The target was bacterial ribonuclease H.

Target sequence: MNSDNTWSALRKDVYIYTDGGCHGNPGPGAWAALLRWQGQEKGFSGFDPQTTNNRMELMAAIHGLGQLKRPMTVHLYSDSQYVVKGMTSYIADWRCNNWQTAVKKKIKNLDLWQELDRLNQKHHVTWHWVRGHDGHLENEYVDGLVQKTIKTHLDKATSSSHVIL

Starting nanobody, numbered sequentially along the chain: QVKLEESGGGSVQAGGSLRLSCAASGHISNIYVMGWFRQVPGKEREGVARINSVSGSTWYADSVRDRFTISQDNAKNTVYLQMNSLKLEDTAIYYCTLLRARRDDGGPIERVWGQGTQVTVSS

Predicted complex (target, then binder):
């Protein structure tokens, strides 16, 4: 028996691995997601010229879930305690308290939290916190895709500025 | 398509060393990670070491930390696993693996496994 056979009973489930990052905080950043379903794996990424680490971590989960065209059972993996604790520990209270913290201030990144909550309610999502670089090839892939996405877009901006001459 | 070919396995006495090699050939662009897993018959495959091909960062399982070293050459088509201070518990089939994207912007992912190479550690 090998581990590859243990996934056959879970082929209906979607596995999503996410990462987000930023050069500076705030600064240029990117989000990435790897989606696995029925043995197929696809990567997705996007760039934002002025953002924060937490916004990119939220965007990765939003875009990852956003690829799904119909309600699905999802296992979502993030190394962001901010995202995972928000979704597993705080989201119900935020919803009931008009999206305010315990000290009656509106939560930061409200726009993204509301979108993520909408997607989370559409699907059956299990949120997994992973300690960074915890032996998962998928988490290394999304980390690399974030870094490459930022580099590619910063390189294009530099090249465009010089080419105009 | 990508092929992985492992070499360097064999038998060694406890305390000895072996160096595994894994050469990638074929369509080898956009590699994001290369690494080594091992499997004892009847047990699940477990991660041993990996190198992030974008950042150069390395990771090691706790059971091999400080004894094994993963590296890759400047061409980034070959990775090595230097295994020092080998123990009986290190006996396994060692598999090389990689993940790559078929496009520069993500898209379909290709996960590739080698055929495996036997490492046997005896007392």
């Amino acid at each position: 028996m090998n581990s590859d056979n243990t996934w056959s009973a879970l082929r209906k489930d979607v596995y999503i691995y996410t990462d987000g990052g930023c050069h500076g905080n705030p600064g240029p950043g990117a989000w990435a997601a790897l989606l696995r379903w029925q043995g197929q794996e696809k990567g997705f990424s996007g760039f934002d010229p002025q953002t924060t680490n937490n916004r990119m971590e939220l965007m990765a989960a939003i875009h990852g879930l956003g690829q799904l065209k119909r309600p699905m059972t999802v296992h979502l993996y993030s190394d962001s305690q901010y995202v995972v604790k928000g979704m597993t520990s705080y989201i119900a209270d935020w919803r009931c308290n008009n999206w305010q913290t315990a000290v009656k201030k509106k939560i930061k990144n409200l726009d993204l939290w509301q979108e993520l909550d909408r997607l989370n309610q559409k699907h059956h999502v299990t949120w997994h916190w992973v300690r960074g670089h915890d032996g998962h090839l998928e988490n290394e892939y999304v980390d690399g895709l974030v870094q490459k996405t930022i580099k590619t877009h910063l390189d294009k901006a530099t090249s465009s500025s010089h080419v105009i001459l | 398509q990508v092929k992985l070919e492992e070499s360097g396995g064999g038998s060694v006495q406890a305390g000895g060393s072996l160096r595994l090699s894994c050469a990638a050939s074929g369509h080898i662009s956009n590699i994001y990670v290369m690494g080594w897993f091992r499997q004892v018959p009847g047990k699940e495959r477990e991660g041993v070491a990996r190198i992030n091909s974008v950042s150069g960062s390395t990771w090691y399982a706790d059971s091999v930390r400080d004894r094994f070293t993963i590296s890759q050459d400047n061409a980034k088509n070959t990775v090595y696993l230097q295994m020092n201070s080998l123990k009986l518990e290190d006996t396994a089939i060692y598999y090389c693996t990689l993940l790559r994207a078929r496009r520069d912007d993500g898209g379909p992912i290709e996960r590739v496994w080698g055929q495996g190479t036997q490492v046997t550690v005896s007392s």

All structures and binding outcomes below were computed, and none was measured in an experiment.

## Trial 1: V33A

The V33A variant was predicted to bind worse than the starting design, which remained the parent. In the binder's CDR1, V33 had rested against target E140, whereas alanine only grazed E140 and L137. Binder R50 picked up a contact with target H136, but this apparently did not make up for the packing lost with valine's methyl groups.

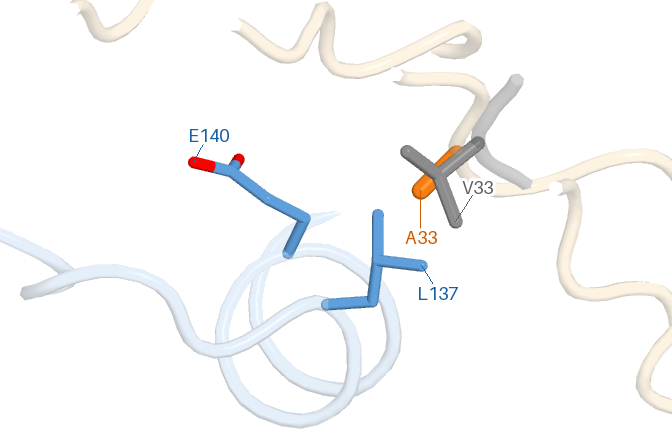
V33A beside target L137 and E140, with the old side chain in gray, the new one in orange and target residues in blue. Here and below, any dashes link polar atoms that lie close in one sampled model; the text counts only contacts that most of the models share.

## Trial 2: R111S

R111S amounted to a large downgrade in predicted binding and was dropped. In the parent's CDR3, R111 formed salt bridges with target E41 and E138, despite lying near the like charge of target R36. The serine variant could not be placed reliably on the target. A short, neutral side chain probably could not replace arginine's reach and charge between those acids.

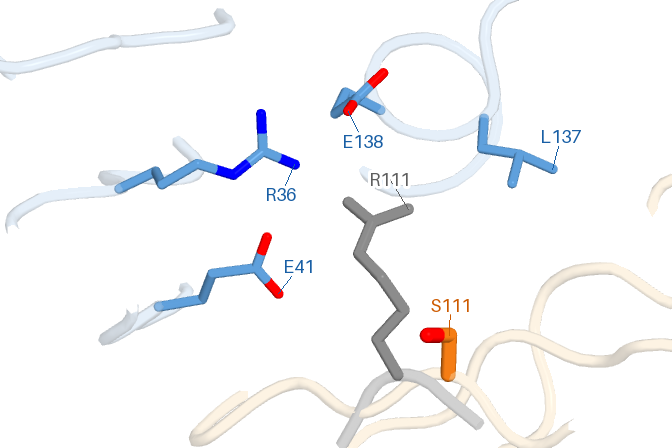
R111S with target R36, E41, L137 and E138.

## Trial 3: I109L

With I109L, the binder was predicted to hold the target less firmly, so the parent stayed. CDR3 residue I109 had packed against target L34, E41, K42 and Y141 and shared a backbone hydrogen bond with E41. Leucine lost that bond and the K42 contact, and the backbone bond from binder G107 to target G43 also disappeared. Binder Y32 and L99 gained contacts elsewhere, but moving the side chain's branch point seemed to unsettle the loop against the target strand.

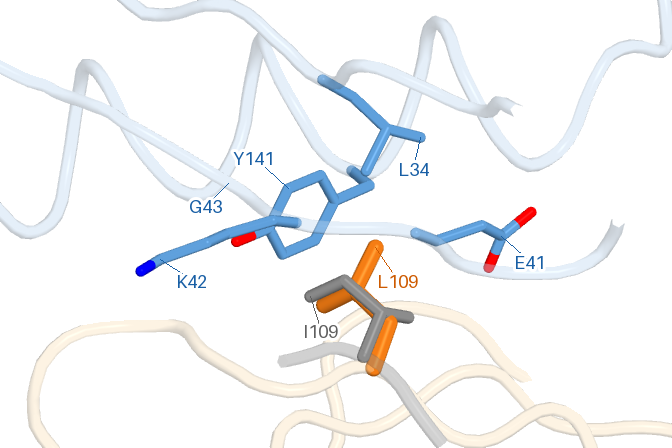
I109L among target L34, E41, K42, G43 and Y141.

## Trial 4: G106N+I109H

For G106N+I109H, modelled binding was far worse, and neither substitution was kept. Binder G106, in CDR3, had only brushed target G43 and Y141, while I109 sat against target L34 and Y141. No dependable complex emerged. A polar ring may have suited that largely nonpolar spot poorly, or the loop may have needed glycine's flexibility; the pair could not separate these effects.

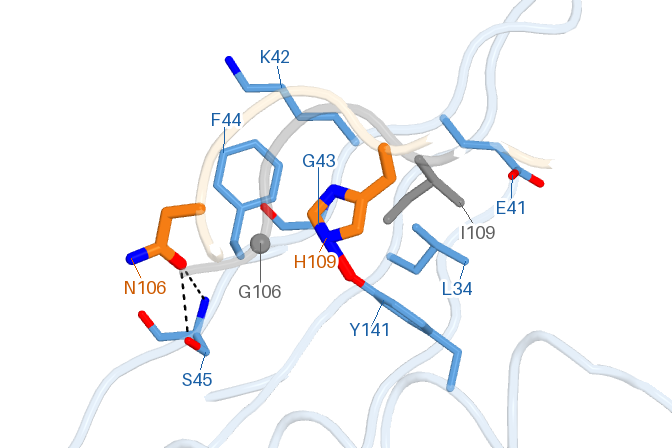
G106N+I109H near target L34, E41 through S45, and Y141.

## Trial 5: P108L+I109L

P108L+I109L came out as a downgrade to computed binding and was set aside. CDR3 residue P108 had lightly touched target E41 and K42, and L108 merely skimmed E41. Binder L109 again lost the packing with target K42 and the backbone bond to E41, while binder L99 gained target Y141. The result resembled I109L alone, with no sign of a rescue by P108L.

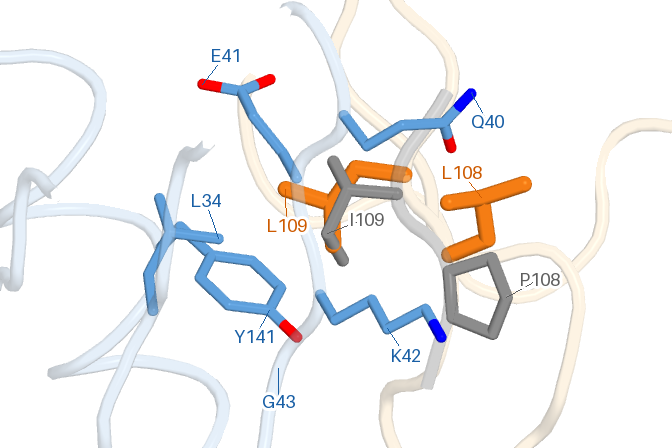
P108L+I109L with target L34, Q40 through G43, and Y141.

## Trial 6: P108W+I109H

With P108W+I109H, the binder's predicted hold was far weaker, and the parent was unchanged. A bulky indole replaced the peripheral proline, and histidine replaced the isoleucine lying against target L34 and Y141. The variant's placement was too uncertain to show new contacts. I109H was shared with trial 4, which made it a suspect, though neither trial isolated it.

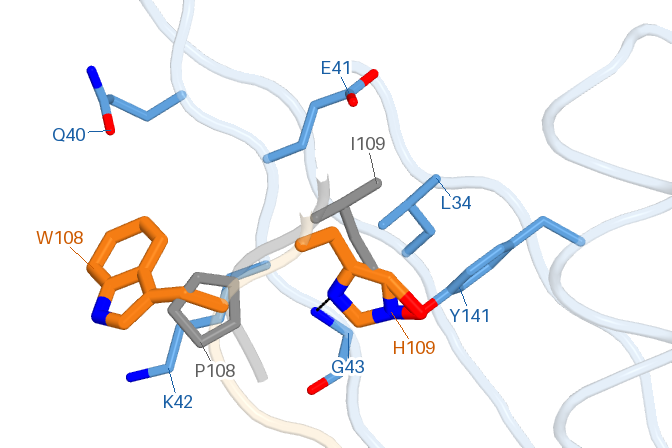
P108W+I109H beside target L34, Q40 through G43, and Y141.

## Trial 7: G106M+G107L

The G106M+G107L variant was predicted to bind far worse and was discarded. In the parent, G106 made little contact, and G107 was hydrogen-bonded to target G43, backbone to backbone. The variant had no trustworthy bound arrangement. Replacing adjacent glycines with large side chains may have crowded or stiffened CDR3, but neither substitution could be blamed individually.

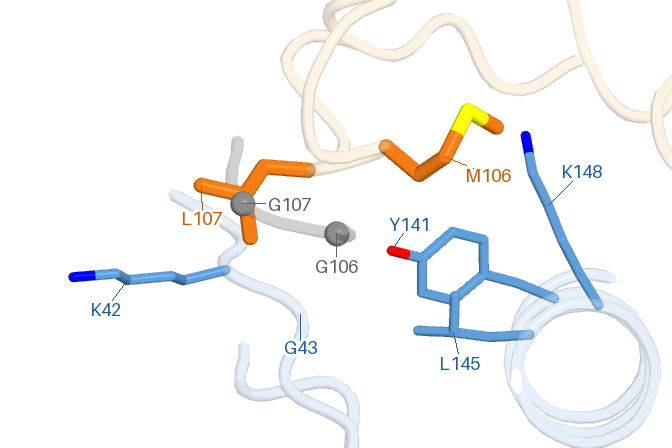
G106M+G107L near target K42, G43, Y141, L145 and K148.

## Trial 8: I109A

I109A was an upgrade to predicted binding, and the variant became the parent. Alanine gave up target L34 and K42 but retained packing against E41 and Y141, along with the backbone bond to E41. Binder L99 and A101 now reached target Y141, and binder R50 reached target H136. Less bulk at position 109 plausibly let the surrounding loop settle closer.

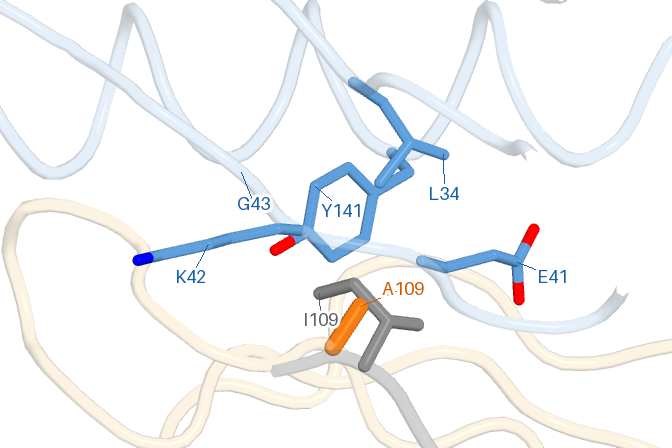
I109A among target L34, E41, K42, G43 and Y141.

## Trial 9: G107L+A109V

With G107L+A109V, the binder was predicted to hold the target far more firmly, and both substitutions passed into the new parent. Binder L107 traded glycine's backbone bond for packing against target G43 and L145. Binder V109 lost the backbone bond to target E41 but touched L34, E41, K42 and Y141.

The nanobody also shifted on the target. Its framework F37 met target W7, and its E44 hydrogen-bonded to target T6 and lay against S8. In exchange, binder N30 lost its bond to target K148, and binder Y32 left target L145 and K148. Nonpolar packing and a wider footprint probably outweighed the lost hydrogen bonds, though neither substitution could take sole credit. Leucine at 107 was evidently acceptable here, so the trial 7 result may have reflected G106M or the larger residue then at 109.

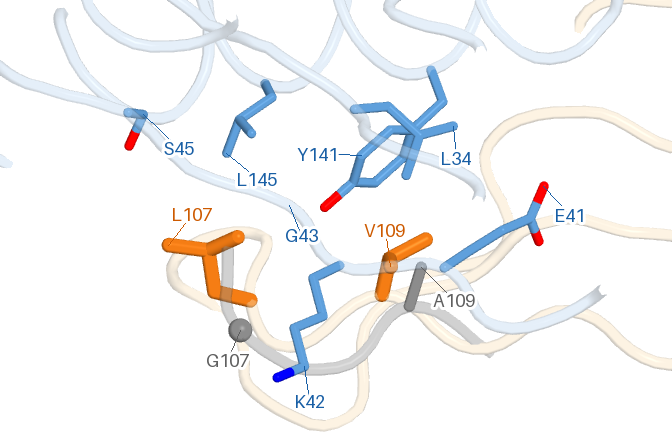
G107L+A109V with target L34, E41, K42, G43, S45, Y141 and L145.

## Trial 10: Y32H

For Y32H, computed binding was far worse, and tyrosine was retained. In CDR1, Y32 had lain against Y141 and G144 on a target helix; histidine touched Y141 and L145 instead. Binder N30, N52 and V54 regained contacts seen in the starting design, while framework F37 and E44 lost packing with target W7, S8 and R11. The smaller, more polar ring may have supported the shifted orientation less well.

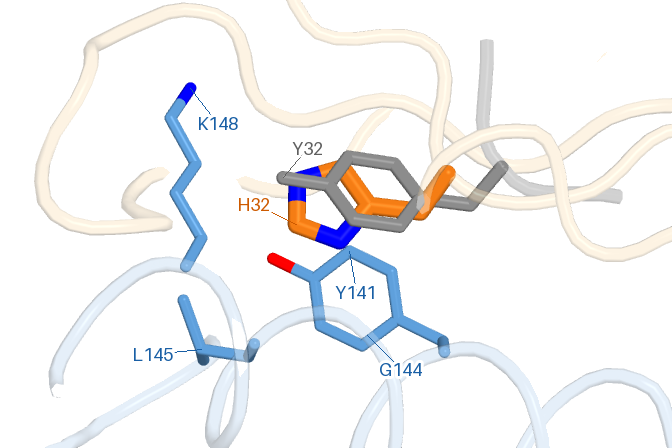
Y32H beside target Y141, G144, L145 and K148.

## Trial 11: Y32A

Y32A was a steep downgrade in modelled binding and was not carried forward. Alanine made no lasting contact where tyrosine had covered target Y141 and G144, and binder V109 lost target K42. Together with Y32H, this suggested that a large aromatic ring suited the flat patch left by the target's glycine.

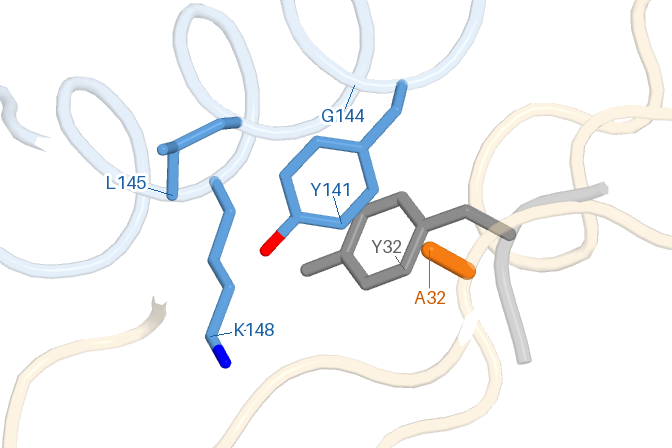
Y32A with target Y141, G144, L145 and K148.

## Trial 12: V33T+R111Y

With V33T+R111Y, the binder was expected to grip far less firmly, and the parent stood. Binder V33 had packed against target L137 and E140, while R111 paired with target E41 and E138. No reliable geometry was obtained for the variant. Threonine added polarity at a packing site and tyrosine removed a positive charge; earlier single substitutions made either a plausible cause.

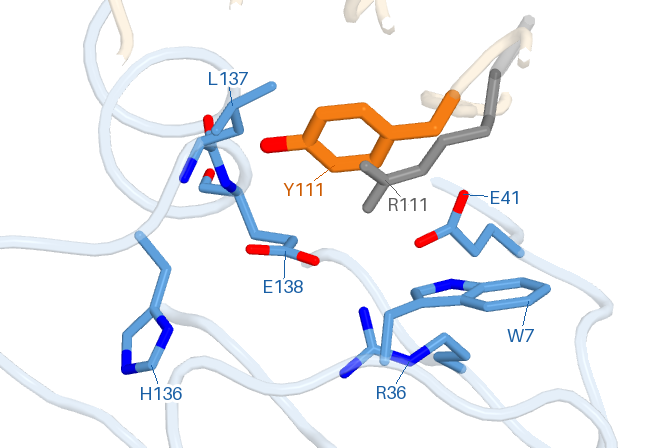
R111Y, with the variant laid onto the parent's pose, near target W7, R36, E41, H136, L137 and E138.

## Trial 13: A101S

The A101S variant was predicted to bind about as well as the parent, which was kept. Neither alanine nor serine at this CDR3 position had a persistent target contact, which probably explained the tolerance for a hydroxyl. Binder Y32 gained packing with target K148, and binder R50 bonded to the backbone of target G135, without evident benefit.

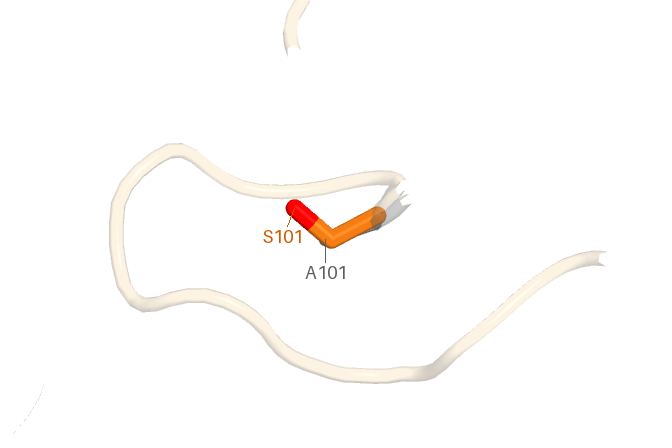
A101S, with no target residue near enough to draw.

## Trial 14: Y32H+R111Q

Y32H+R111Q registered as a major downgrade to predicted binding and was rejected. Binder H32 scarcely reached target Y141. Binder Q111 hydrogen-bonded to target R36, removing the like-charge pairing but forfeiting the salt bridges to E41 and E138. Binder I31 and V33 gained packing, while its E44 and V109 lost some. Y32H had already been very costly alone, so glutamine's share was unclear, but its new bond brought no rescue.

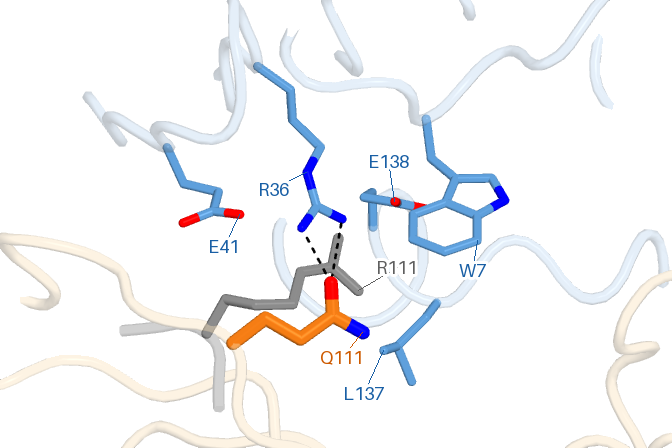
R111Q among target W7, R36, E41, L137 and E138.

## Trial 15: W59R+V109F

With W59R+V109F, the modelled hold on the target was far weaker, and the parent was retained. In CDR2, W59 had packed against target N5 and D134 and hydrogen-bonded to D134; arginine contacted only target H133. Binder F109 kept target L34, E41 and Y141 but lost K42. Contacts from framework F37, E44 and R45 to target T6 and W7 also vanished. Either the missing indole or the added bulk at 109 could have pulled the framework away.

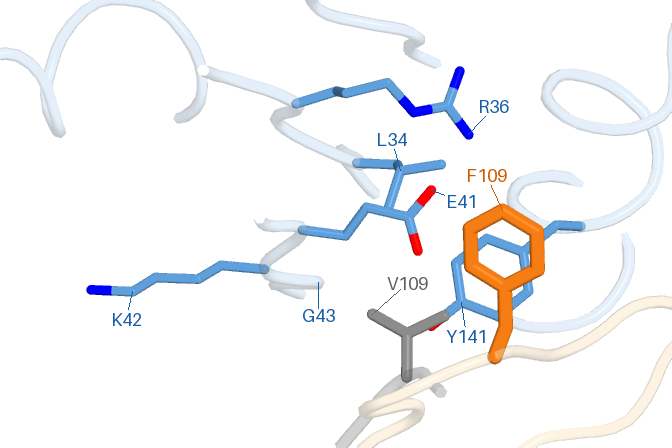
V109F with target L34, R36, E41, K42, G43 and Y141.

## Final design

The best design came from trial 9. It differed from the start by G107L+I109V and was predicted to bind far better, with a confidently modelled interface.

Final sequence: QVKLEESGGGSVQAGGSLRLSCAASGHISNIYVMGWFRQVPGKEREGVARINSVSGSTWYADSVRDRFTISQDNAKNTVYLQMNSLKLEDTAIYYCTLLRARRDDGLPVERVWGQGTQVTVSS

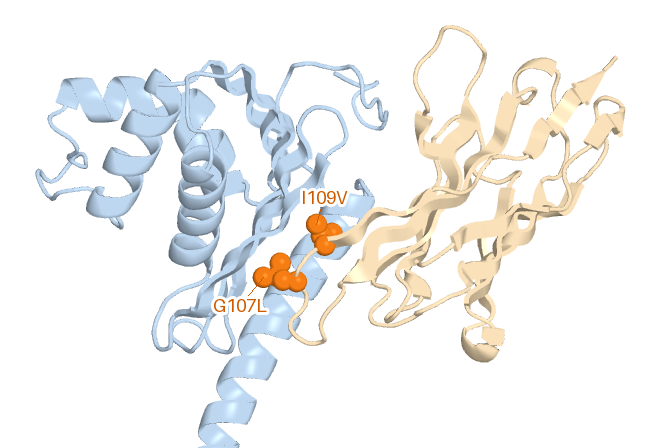
The whole final complex, with the target in pale blue, the binder in pale orange and the side chains that differ from the start as orange spheres.

## What the target favored

In the binder's CDR3, the predictions favored leucine at 107, against target G43 and L145, together with compact valine at 109, against target L34 and Y141. They favored a long, positive arginine at 111 to pair with target E41 and E138. In CDR1, they preferred a large aromatic tyrosine at 32 over target Y141 and G144, and nonpolar valine at 33 against target L137 and E140.

The best model also used binder R50 and N52 as polar partners for target E140, binder L99 and G106 at target Y141, and binder W59 at target N5 and D134. Framework F37, E44, R45, G47 and W113 engaged the target's N-terminal loop. None of these positions was varied alone.

The predictions argued against shrinking binder residues 32 or 33, removing the charge at 111, or placing leucine at 109. Rings at 109 and replacements of W59, G106 or P108 fared poorly too, though only tested in pairs. Overall, the predictions favored well-fitted CDR3 packing with broad framework contact, even at the cost of backbone hydrogen bonds to the target strand.